Changes to a nanobody against a TGS domain-containing protein

The target is a TGS domain-containing protein from a Dehalococcoidales bacterium, possibly one domain of it.

Target sequence: MELTQLDDDAAEGFRAEFGITEPGLDRIIKLSYELLGLISFFTIASDEVKAWSIPKGTDALKAAGKIHSDMERGFIRAEVISYNDMVKCGSLSEAHKKGLLRLEGKSYIVQDGDVITFLFNV

Starting nanobody, numbered sequentially along the chain: QVQLVESGGGLVQAGGSLRLSCAASGSPISIYAIGWYRQAPGKQRDFLAVITTDGATDYADSVKGRFTISRDNAKNTAYLQMNSLKVEDTAVYYCAALGNLSHPNSYWGQGTQVTVSS

A model of the two together, with the target as the first chain:
């Protein structure tokens, strides 16, 4: 399900591919997000990057629920790295080596561009 | 699949210390974040501590400063060091290999009893 919702305009994690997208289309999509009060966070699983749209001010518990209700119900912690730190590291593996991932609880307010690994018990 | 067996539980006097072990088999513990939980009779299972695959840790407020989670991937084992034990720490203690999007199932041990006497 989530794989079919990924599109070039929503996938911030692949900005290098963005150069083939028309500049005007990108601006319209960004303005739509701003008008709707939305932000994006990303998950990485088995080298697959997915983008998720949530209202600004959404906490980590509810963000997990956007992915699946089981993850909300079984939520333990979120491992979070900012988009900027992720880009500087080049990979999640390098971010782990540098200790840049933070453990956050249920009430952490998700920030635009966060890359999140949810830990859950289901 | 990973199988987990807790050990190191027992009877200890208040103020004492105890070290629990969580031995894994069937899969390397290195691919899992590991959690420790406890359950007193008639109560829900409570989260105590988590250690990630790269060694970051976090704790429930009730045990912060008294309990320390650690892992030794070479021995395929995780640990919970419990200091300054209180009667209210009496419970069955469980370790768990926690799920994430890459491997969503969680796996539990059978538990080890810890009894803290005054």
């Amino acid at each position: 399900m989530e794989l079919t919702q990924l599109d070039d305009d929503a996938a911030e994690g692949f900005r290098a591919e963005f150069g083939i997208t028309e500049p005007g289309l990108d601006r319209i999509i960004k303005l739509s997000y701003e008008l709707l009060g939305l932000i994006s966070f990303f998950t990485i699983a088995s080298d697959e990057v997915k983008a998720w749209s949530i209202p600004k001010g959404t906490d980590a518990l509810k963000a997990a629920g956007k992915i699946h209700s089981d993850m909300e119900r079984g939520f333990i912690r979120a491992e979070v790295i900012s988009y900027n730190d992720m880009v500087k590291c080049g990979s999640l593996s390098e971010a782990h080596k540098k200790g840049l991932l933070r453990l956050e609880g249920k009430s952490y307010i998700v920030q635009d561009g966060d890359v999140i690994t949810f830990l859950f018990n289901v | 699949q990973v199988q987990l067996v807790e050990s190191g539980g027992g009877l200890v006097q208040a103020g004492g210390s105890l070290r629990l072990s969580c031995a894994a088999s069937g899969s390397p513990i290195s691919i899992y974040a590991i959690g420790w939980y406890r359950q007193a009779p008639g109560k829900q299972r409570d989260f105590l501590a988590v250690i990630t695959t790269d060694g970051a840790t976090d704790y429930a407020d009730s045990v912060k400063g008294r309990f320390t989670i650690s892992r030794d991937n070479a021995k395929n084992t995780a640990y919970l060091q419990m200091n300054s034990l209180k009667v209210e720490d009496t419970a069955v203690y469980y370790c768990a290999a926690l799920g994430n999007l890459s491997h969503p199932n969680s796996y539990w041990g059978q538990g080890t009893q810890v009894t803290v006497s005054s």

The structures and the effects described here are all computed, judged at the modelled interface, and none has been measured.

The first design makes three replacements in the starting nanobody: D58W, L101N and S106F. D58, in CDR2, forms a salt bridge with the target's R77. L101, in CDR3, sits against the target's T43 and M71. S106, also in CDR3, hydrogen-bonds to the backbone of F120 and rests on N121. Computed binding goes down by a large margin, and the starting nanobody stays the working design. The model finds no placement it trusts, so no new contacts can be read. One likely factor is that tryptophan cannot supply the negative charge that D58 offers R77, though three changes came together.

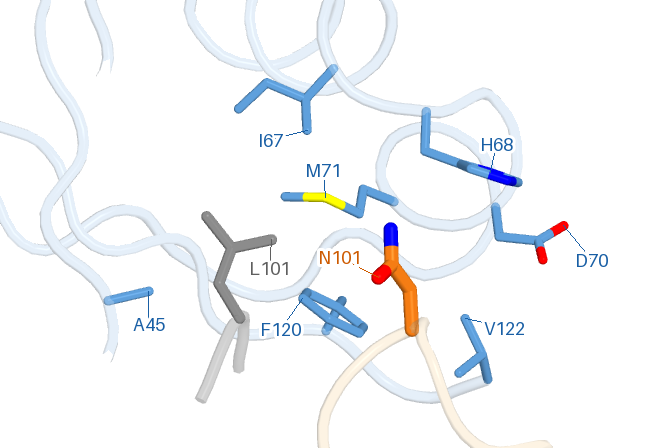
L101N laid onto the earlier design's pose, with the old side chain in gray, the new one in orange and target residues including A45, I67, M71 and F120 in blue. In every panel, a dashed line is a polar contact in that particular model; the discussion ignores those that don't recur across predictions.

The next design carries L98S, L101W and S106V. L98, in CDR3, lies against the target's I76; L101 and S106 have the contacts already described. By the model, this version is far less likely to bind, and it is set aside. Again there is no reliable placement to inspect. Serine offers I76 much less greasy surface than leucine does, which may contribute, but the three effects cannot be separated.

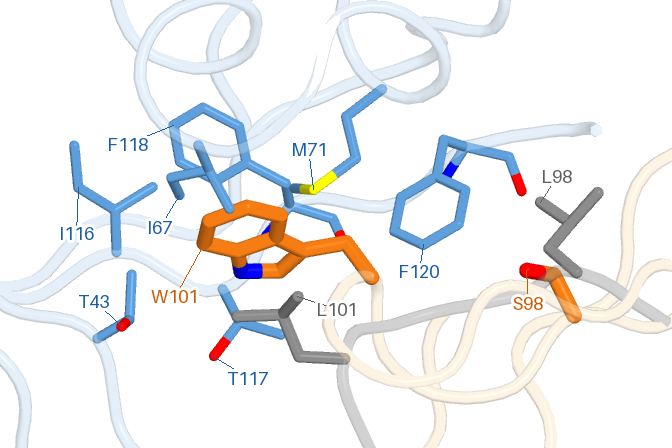
L101W and L98S laid onto the earlier design's pose, near target residues T43, I67, M71 and F118.

A33Q, L101I and S106E follow, still on the starting nanobody. A33, in CDR1, is a small residue set against the target's L119, while L101 again covers T43 and M71 and S106 again bonds to the backbone of F120. The design ranks far lower, and nothing is carried forward. The predicted pose is too uncertain to show what the new side chains do. Isoleucine is about as greasy as leucine, so lost greasiness at 101 is a poor explanation; a larger, polar glutamine facing L119 is a more plausible one.

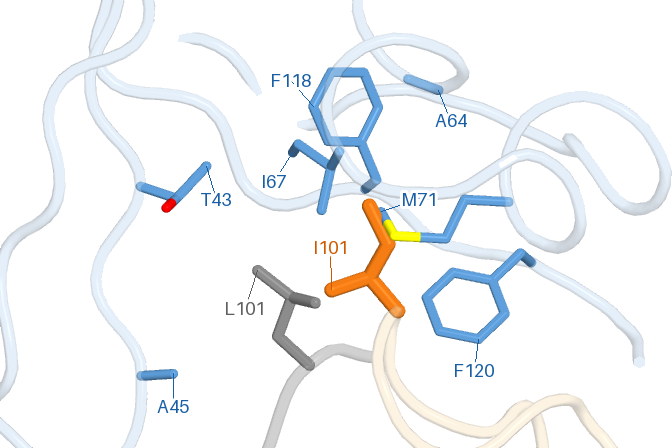
L101I laid onto the earlier design's pose, near target residues T43, A45, I67 and M71.

The next three replacements are D54G, G99A and N100S. D54, in CDR2, hydrogen-bonds to H96 and packs against it, but also lies close to the target's E79, which has the same charge. In CDR3, G99 pairs backbone to backbone with F120, and N100 only grazes T117 to F120. Computed binding goes up, and all three replacements enter the working design. G54 keeps just a slight touch on H96, A99 holds the backbone pairing and adds contact with F120, and S100 grazes the same stretch as before. Elsewhere, T52 gains a hydrogen bond to E79, and S106 now bonds to N121 and to the backbone of V122. Relief of the repulsion between D54 and E79 may help, but the gain belongs to the trio.

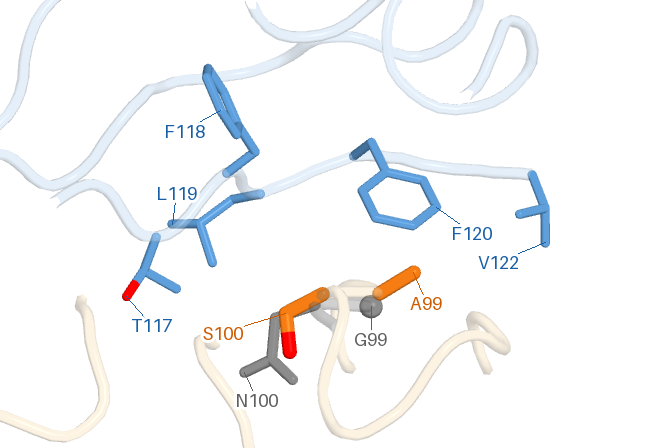
G99A and N100S, near target residues T117, F118, L119, F120 and V122.

S100G and S102G strip two CDR3 serines of their side chains. S100 makes only slight contact with T117, F118, L119 and F120, and S102 is just as light on I44, A45 and S46. The result ranks far lower by the model, so both serines stay. No dependable pose comes out. Contacts this slight do not explain so large a drop.

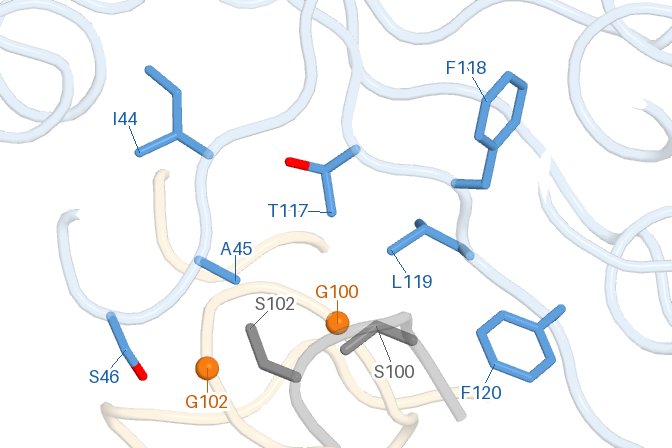
S100G and S102G, near target residues I44, A45, S46, F118 and F120.

T52Y and P104M come next. T52, in CDR2, hydrogen-bonds to E79 and lies against E79 and L103; P104, in CDR3, has only marginal contact with F120 and V122. This design is far less likely to bind, by the model, and the working design is unchanged. The new contacts cannot be trusted. Tyrosine is much larger than threonine and may not fit where T52 sits, although P104M could share the blame.

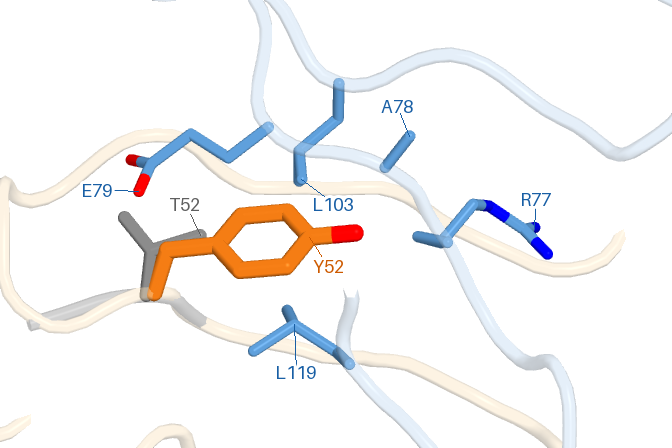
T52Y laid onto the earlier design's pose, near target residues R77, E79, L103 and L119.

S102L is made alone, at the CDR3 serine that skims I44, A45 and S46. Computed binding goes down, plainly but not drastically, and S102 is kept. The leucine does make fuller contact with A45 and S46, and S106 regains contact with N121 while losing its bond to the backbone of V122. More contact therefore does not mean a better rank here. A likely reason is that leucine has nothing to offer the polar S46.

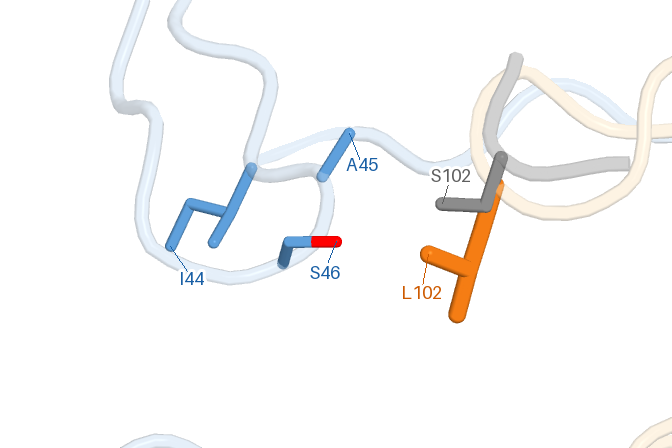
S102L, near target residues I44, A45 and S46.

The following design combines T52I, A56I and P104A. T52 bonds to E79 and covers part of L103, A56 in CDR2 also rests on L103, and P104 lies lightly near F120 and V122. The model expects these changes to hurt badly, and none is kept. It gives no pose firm enough to interpret. Isoleucine at 52 cannot hydrogen-bond to E79 through its side chain, which is one possible cost; the parts played by A56I and P104A remain unknown.

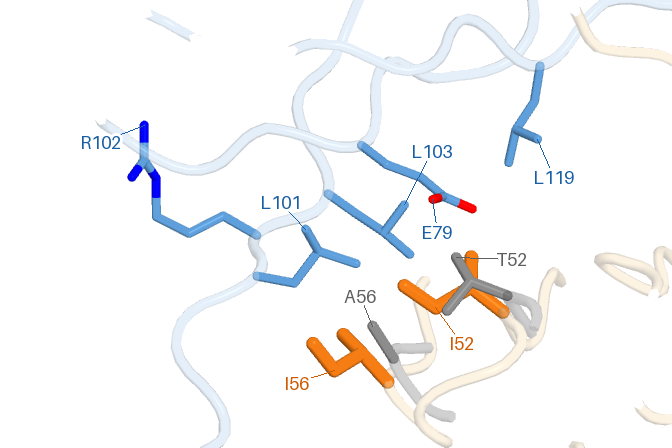
T52I and A56I, near target residues E79, L101, R102 and L103.

D58M and P104V are tried together. D58 holds its salt bridge with R77 and now also touches L103, while P104 still has only faint contact with F120 and V122. The design ranks far lower, leaving the working design as it was. Once more the binding pose is unresolved. Methionine is uncharged, so the salt bridge cannot form, and that is a reasonable suspect even though P104 changed too.

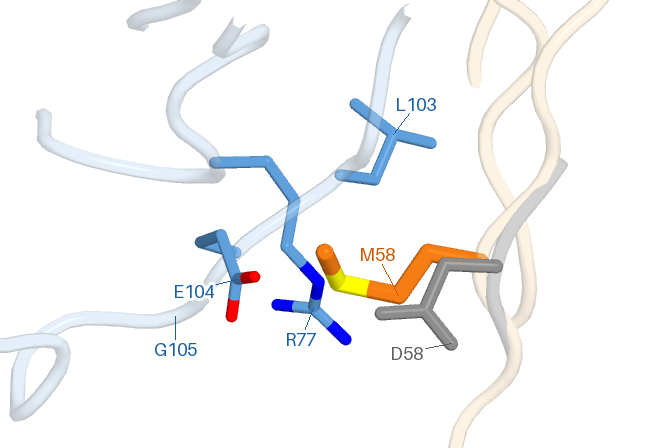
D58M laid onto the earlier design's pose, near target residues R77, L103, E104 and G105.

G54N, A99L and S106T are the next group. G54 barely meets H96, A99 pairs with the backbone of F120 and packs against its side, and S106 bonds to N121 and to the backbone of V122. By the model, binding becomes far less likely, and all three are dropped. The contacts are left undefined. Threonine keeps serine's hydroxyl, so loss of that group cannot be the cause; the extra bulk of leucine beside F120 is one candidate.

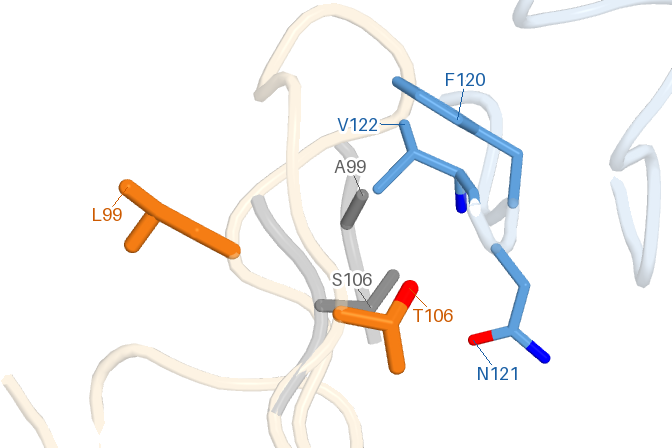
A99L and S106T laid onto the earlier design's pose, near target residues F120, N121 and V122.

Two loops change in the design with G54H and S102D. G54 has only its slight touch on H96, and S102 its slight touch on I44, A45 and S46. This pair ranks higher, and both replacements join the working design. H54 hydrogen-bonds to E79 and packs on the target's L92 and L101. D102 rests on A45 and bonds to S46, reaching both its side chain and its backbone. S106 also regains contact with N121. The likely reason is that each new side chain offers a polar group to a polar neighbor, though the two contributions are not separated.

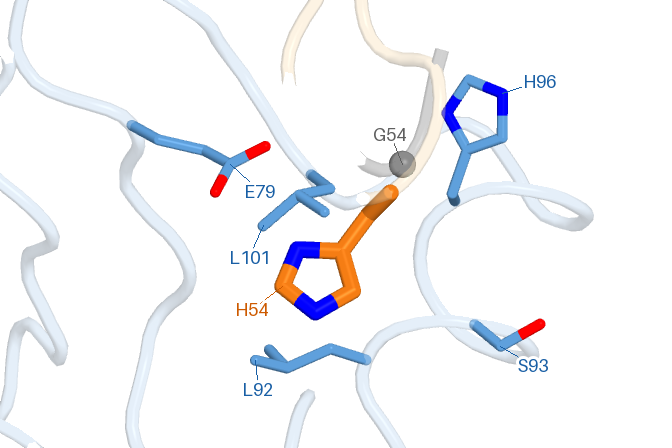
G54H, near target residues E79, L92, S93, H96 and L101.

A99L returns, this time with L101G. A99 pairs with the F120 backbone and packs there, and the binder's L101 still covers T43 and M71. Computed binding goes down by a large margin, and neither change is kept. L99 retains the pairing and spreads onto F120 and N121, whereas G101 barely reaches A45. D58 gains packing on R77, and the backbone of Y59 bonds to R77, but S106 loses both its packing on N121 and its bond to the V122 backbone. The missing greasy side chain at 101 probably matters, with L99 as a possible accomplice.

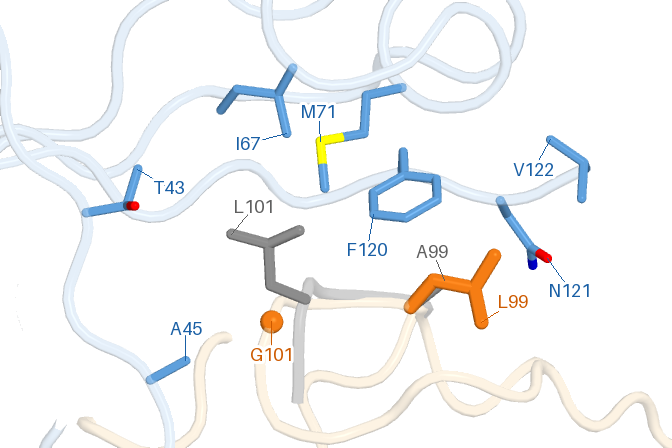
A99L and L101G, near target residues T43, M71, F120 and N121.

A56Q, A99D and S106F make up the next design. A56 sits on L103, A99 on F120, and S106 against N121 with a bond to the backbone of V122. It ranks far lower, and the working design stands. No believable pose emerges for the new side chains. Aspartate would place a charge beside the greasy F120, a plausible penalty, but the other two changes may be just as costly.

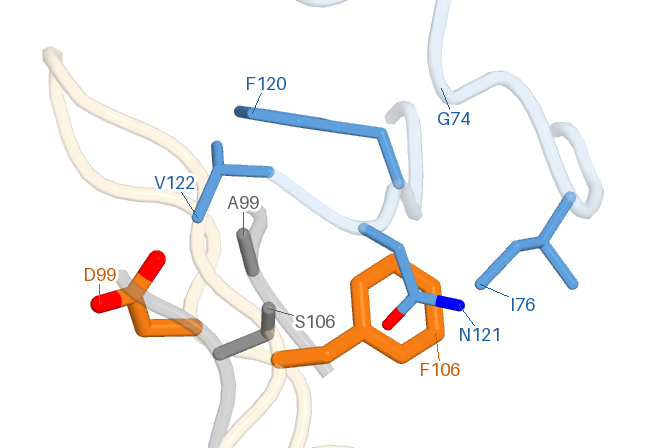
S106F and A99D laid onto the earlier design's pose, near target residues I76, F120, N121 and V122.

A56V is tested by itself, at the CDR2 alanine that rests on L103. Computed binding goes up, and V56 is carried forward. Valine reaches L101, R102 and L103 of the target, while S106 gives up its packing on N121. Because nothing else changed, the predicted gain belongs to this replacement, probably because the larger greasy side chain covers more of the two leucines.

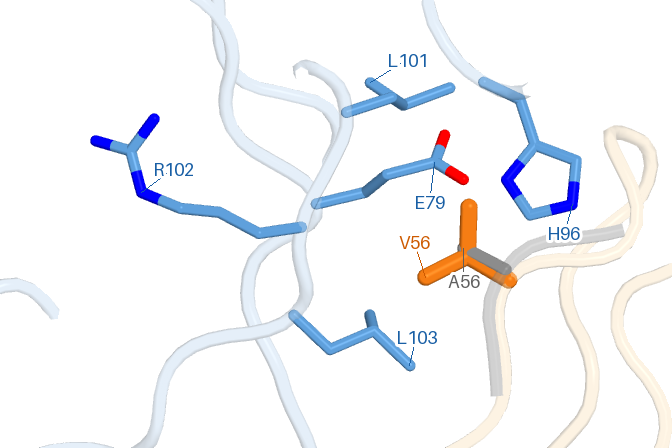
A56V, near target residues E79, H96, L101, R102 and L103.

T52R and S106G go in together. T52 bonds to E79 and packs on E79 and L103, and S106 bonds to the backbone of V122. The model puts this design far lower, and both original residues remain. It offers no secure view of the new contacts. Arginine's charge is opposite to that of E79, so charge alone would not predict the fall; glycine's lack of a side chain to bond with V122 may be part of it.

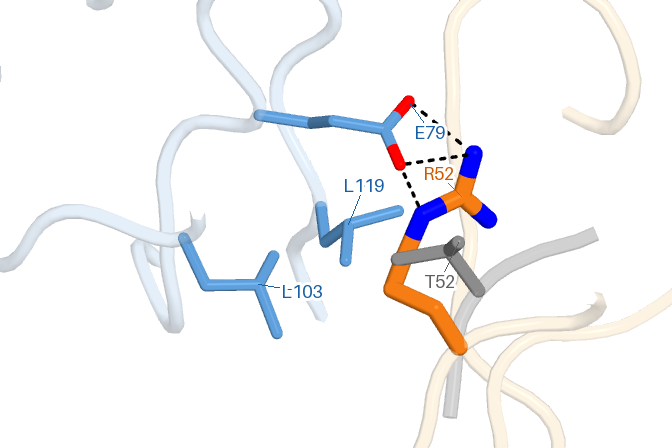
T52R, near target residues E79, L103 and L119.

A33S, D58E and L98E are combined next. A33 lies on L119, D58 holds R77 and touches L103, and L98 covers I76. The design is far less likely to bind, by the model, and is not adopted. Even so, S33 stays on L119, E58 keeps the salt bridge and the contact with L103, and E98 still packs on I76. H54 adds packing on E79, and S106 and W108 on N121, while Y37 loses a hydrogen bond to N121 and F47 its packing on R77. Setting a charged glutamate against greasy I76 is the likeliest cost, though not an isolated one.

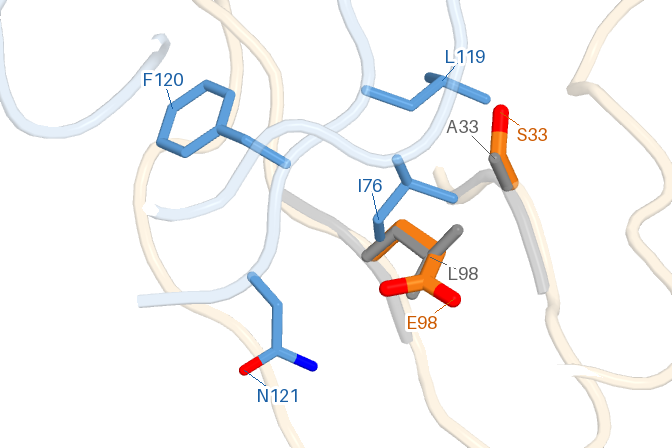
L98E and A33S, near target residues I76, L119, F120 and N121.

S100D is a single replacement at the CDR3 serine that lightly touches F118, L119 and F120. Computed binding is essentially unchanged, so S100 stays. D100 remains just as peripheral, adding only a faint touch on T117. With so little contact before or after, a neutral result is unsurprising.

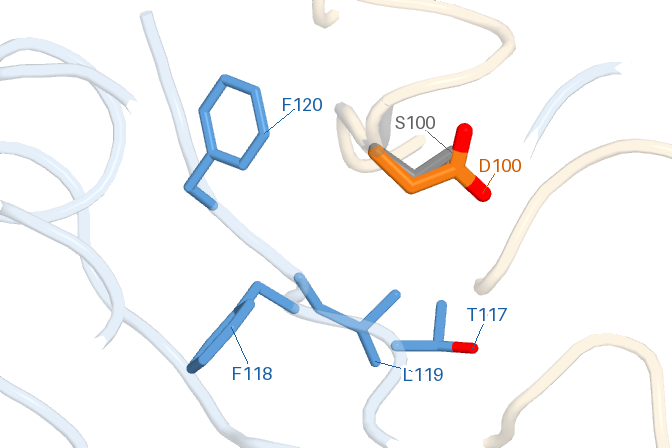
S100D, near target residues T117, F118, L119 and F120.

D58Y is also made alone, replacing the CDR2 aspartate that pairs with R77 and packs on L103. This version ranks far lower, and D58 is kept. Y58 hydrogen-bonds to R77 and packs on both R77 and L103, and S106 gains a bond to N121, but Y37 loses its bond to N121 and F47 its contact with R77. Tyrosine fills the space without carrying the negative charge, which is probably why its contacts do not make up for the loss.

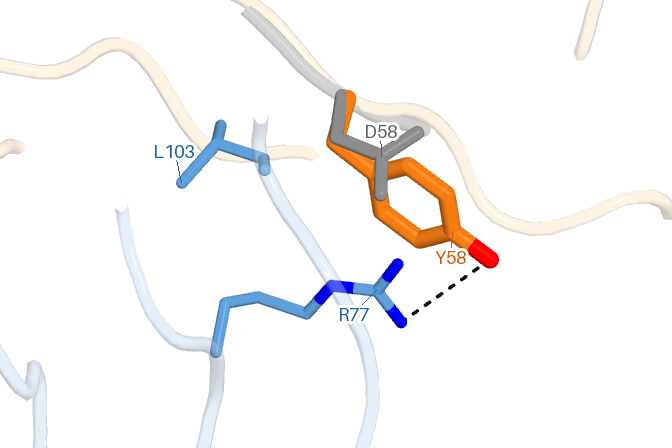
D58Y, near target residues R77 and L103.

The best design overall is therefore the one that reached its final form with A56V. It differs from the starting nanobody by D54H, A56V, G99A, N100S and S102D, and its computed binding is far better than the start's.

Final nanobody: QVQLVESGGGLVQAGGSLRLSCAASGSPISIYAIGWYRQAPGKQRDFLAVITTHGVTDYADSVKGRFTISRDNAKNTAYLQMNSLKVEDTAVYYCAALASLDHPNSYWGQGTQVTVSS

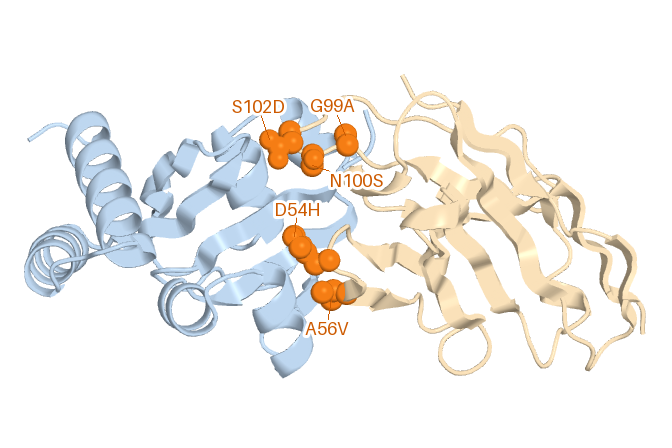
The whole final complex, with the target in pale blue, the binder in pale orange and the side chains that differ from the start as orange spheres.

For this target, the predictions favor a binder that matches greasy patches with greasy side chains and charged or polar spots with suitable partners. The clearest lesson is at position 58, beside R77: aspartate is favored, and tyrosine alone costs a great deal despite good contact. Tryptophan, methionine and glutamate also appear in failed designs, but always with other changes. Position 56 favors a modest greasy residue, with valine better than alanine over the target's L101 and L103.

At 102, near S46, aspartate appears in an improved design, while leucine alone is worse. At 54, histidine suits the neighborhood of E79, L92 and L101, and a negative charge near E79 is best avoided; both points rest on combined changes. Threonine at 52, which bonds to E79, was never improved on, though each alternative came with company.

In CDR3, leucines at 98 and 101 cover I76 and the T43 and M71 patch, and polar or missing side chains there go with large predicted losses. Small residues are the safer choice at 33 and 99, against L119 and F120, and serine is safest at 106, where it bonds to the target's backbone. None of these was tested alone, so they are cautions rather than rules. Position 100 tolerates serine or aspartate and offers little to gain from that swap. Above all, extra contact is not enough: S102L and D58Y both touch the target well and still rank lower.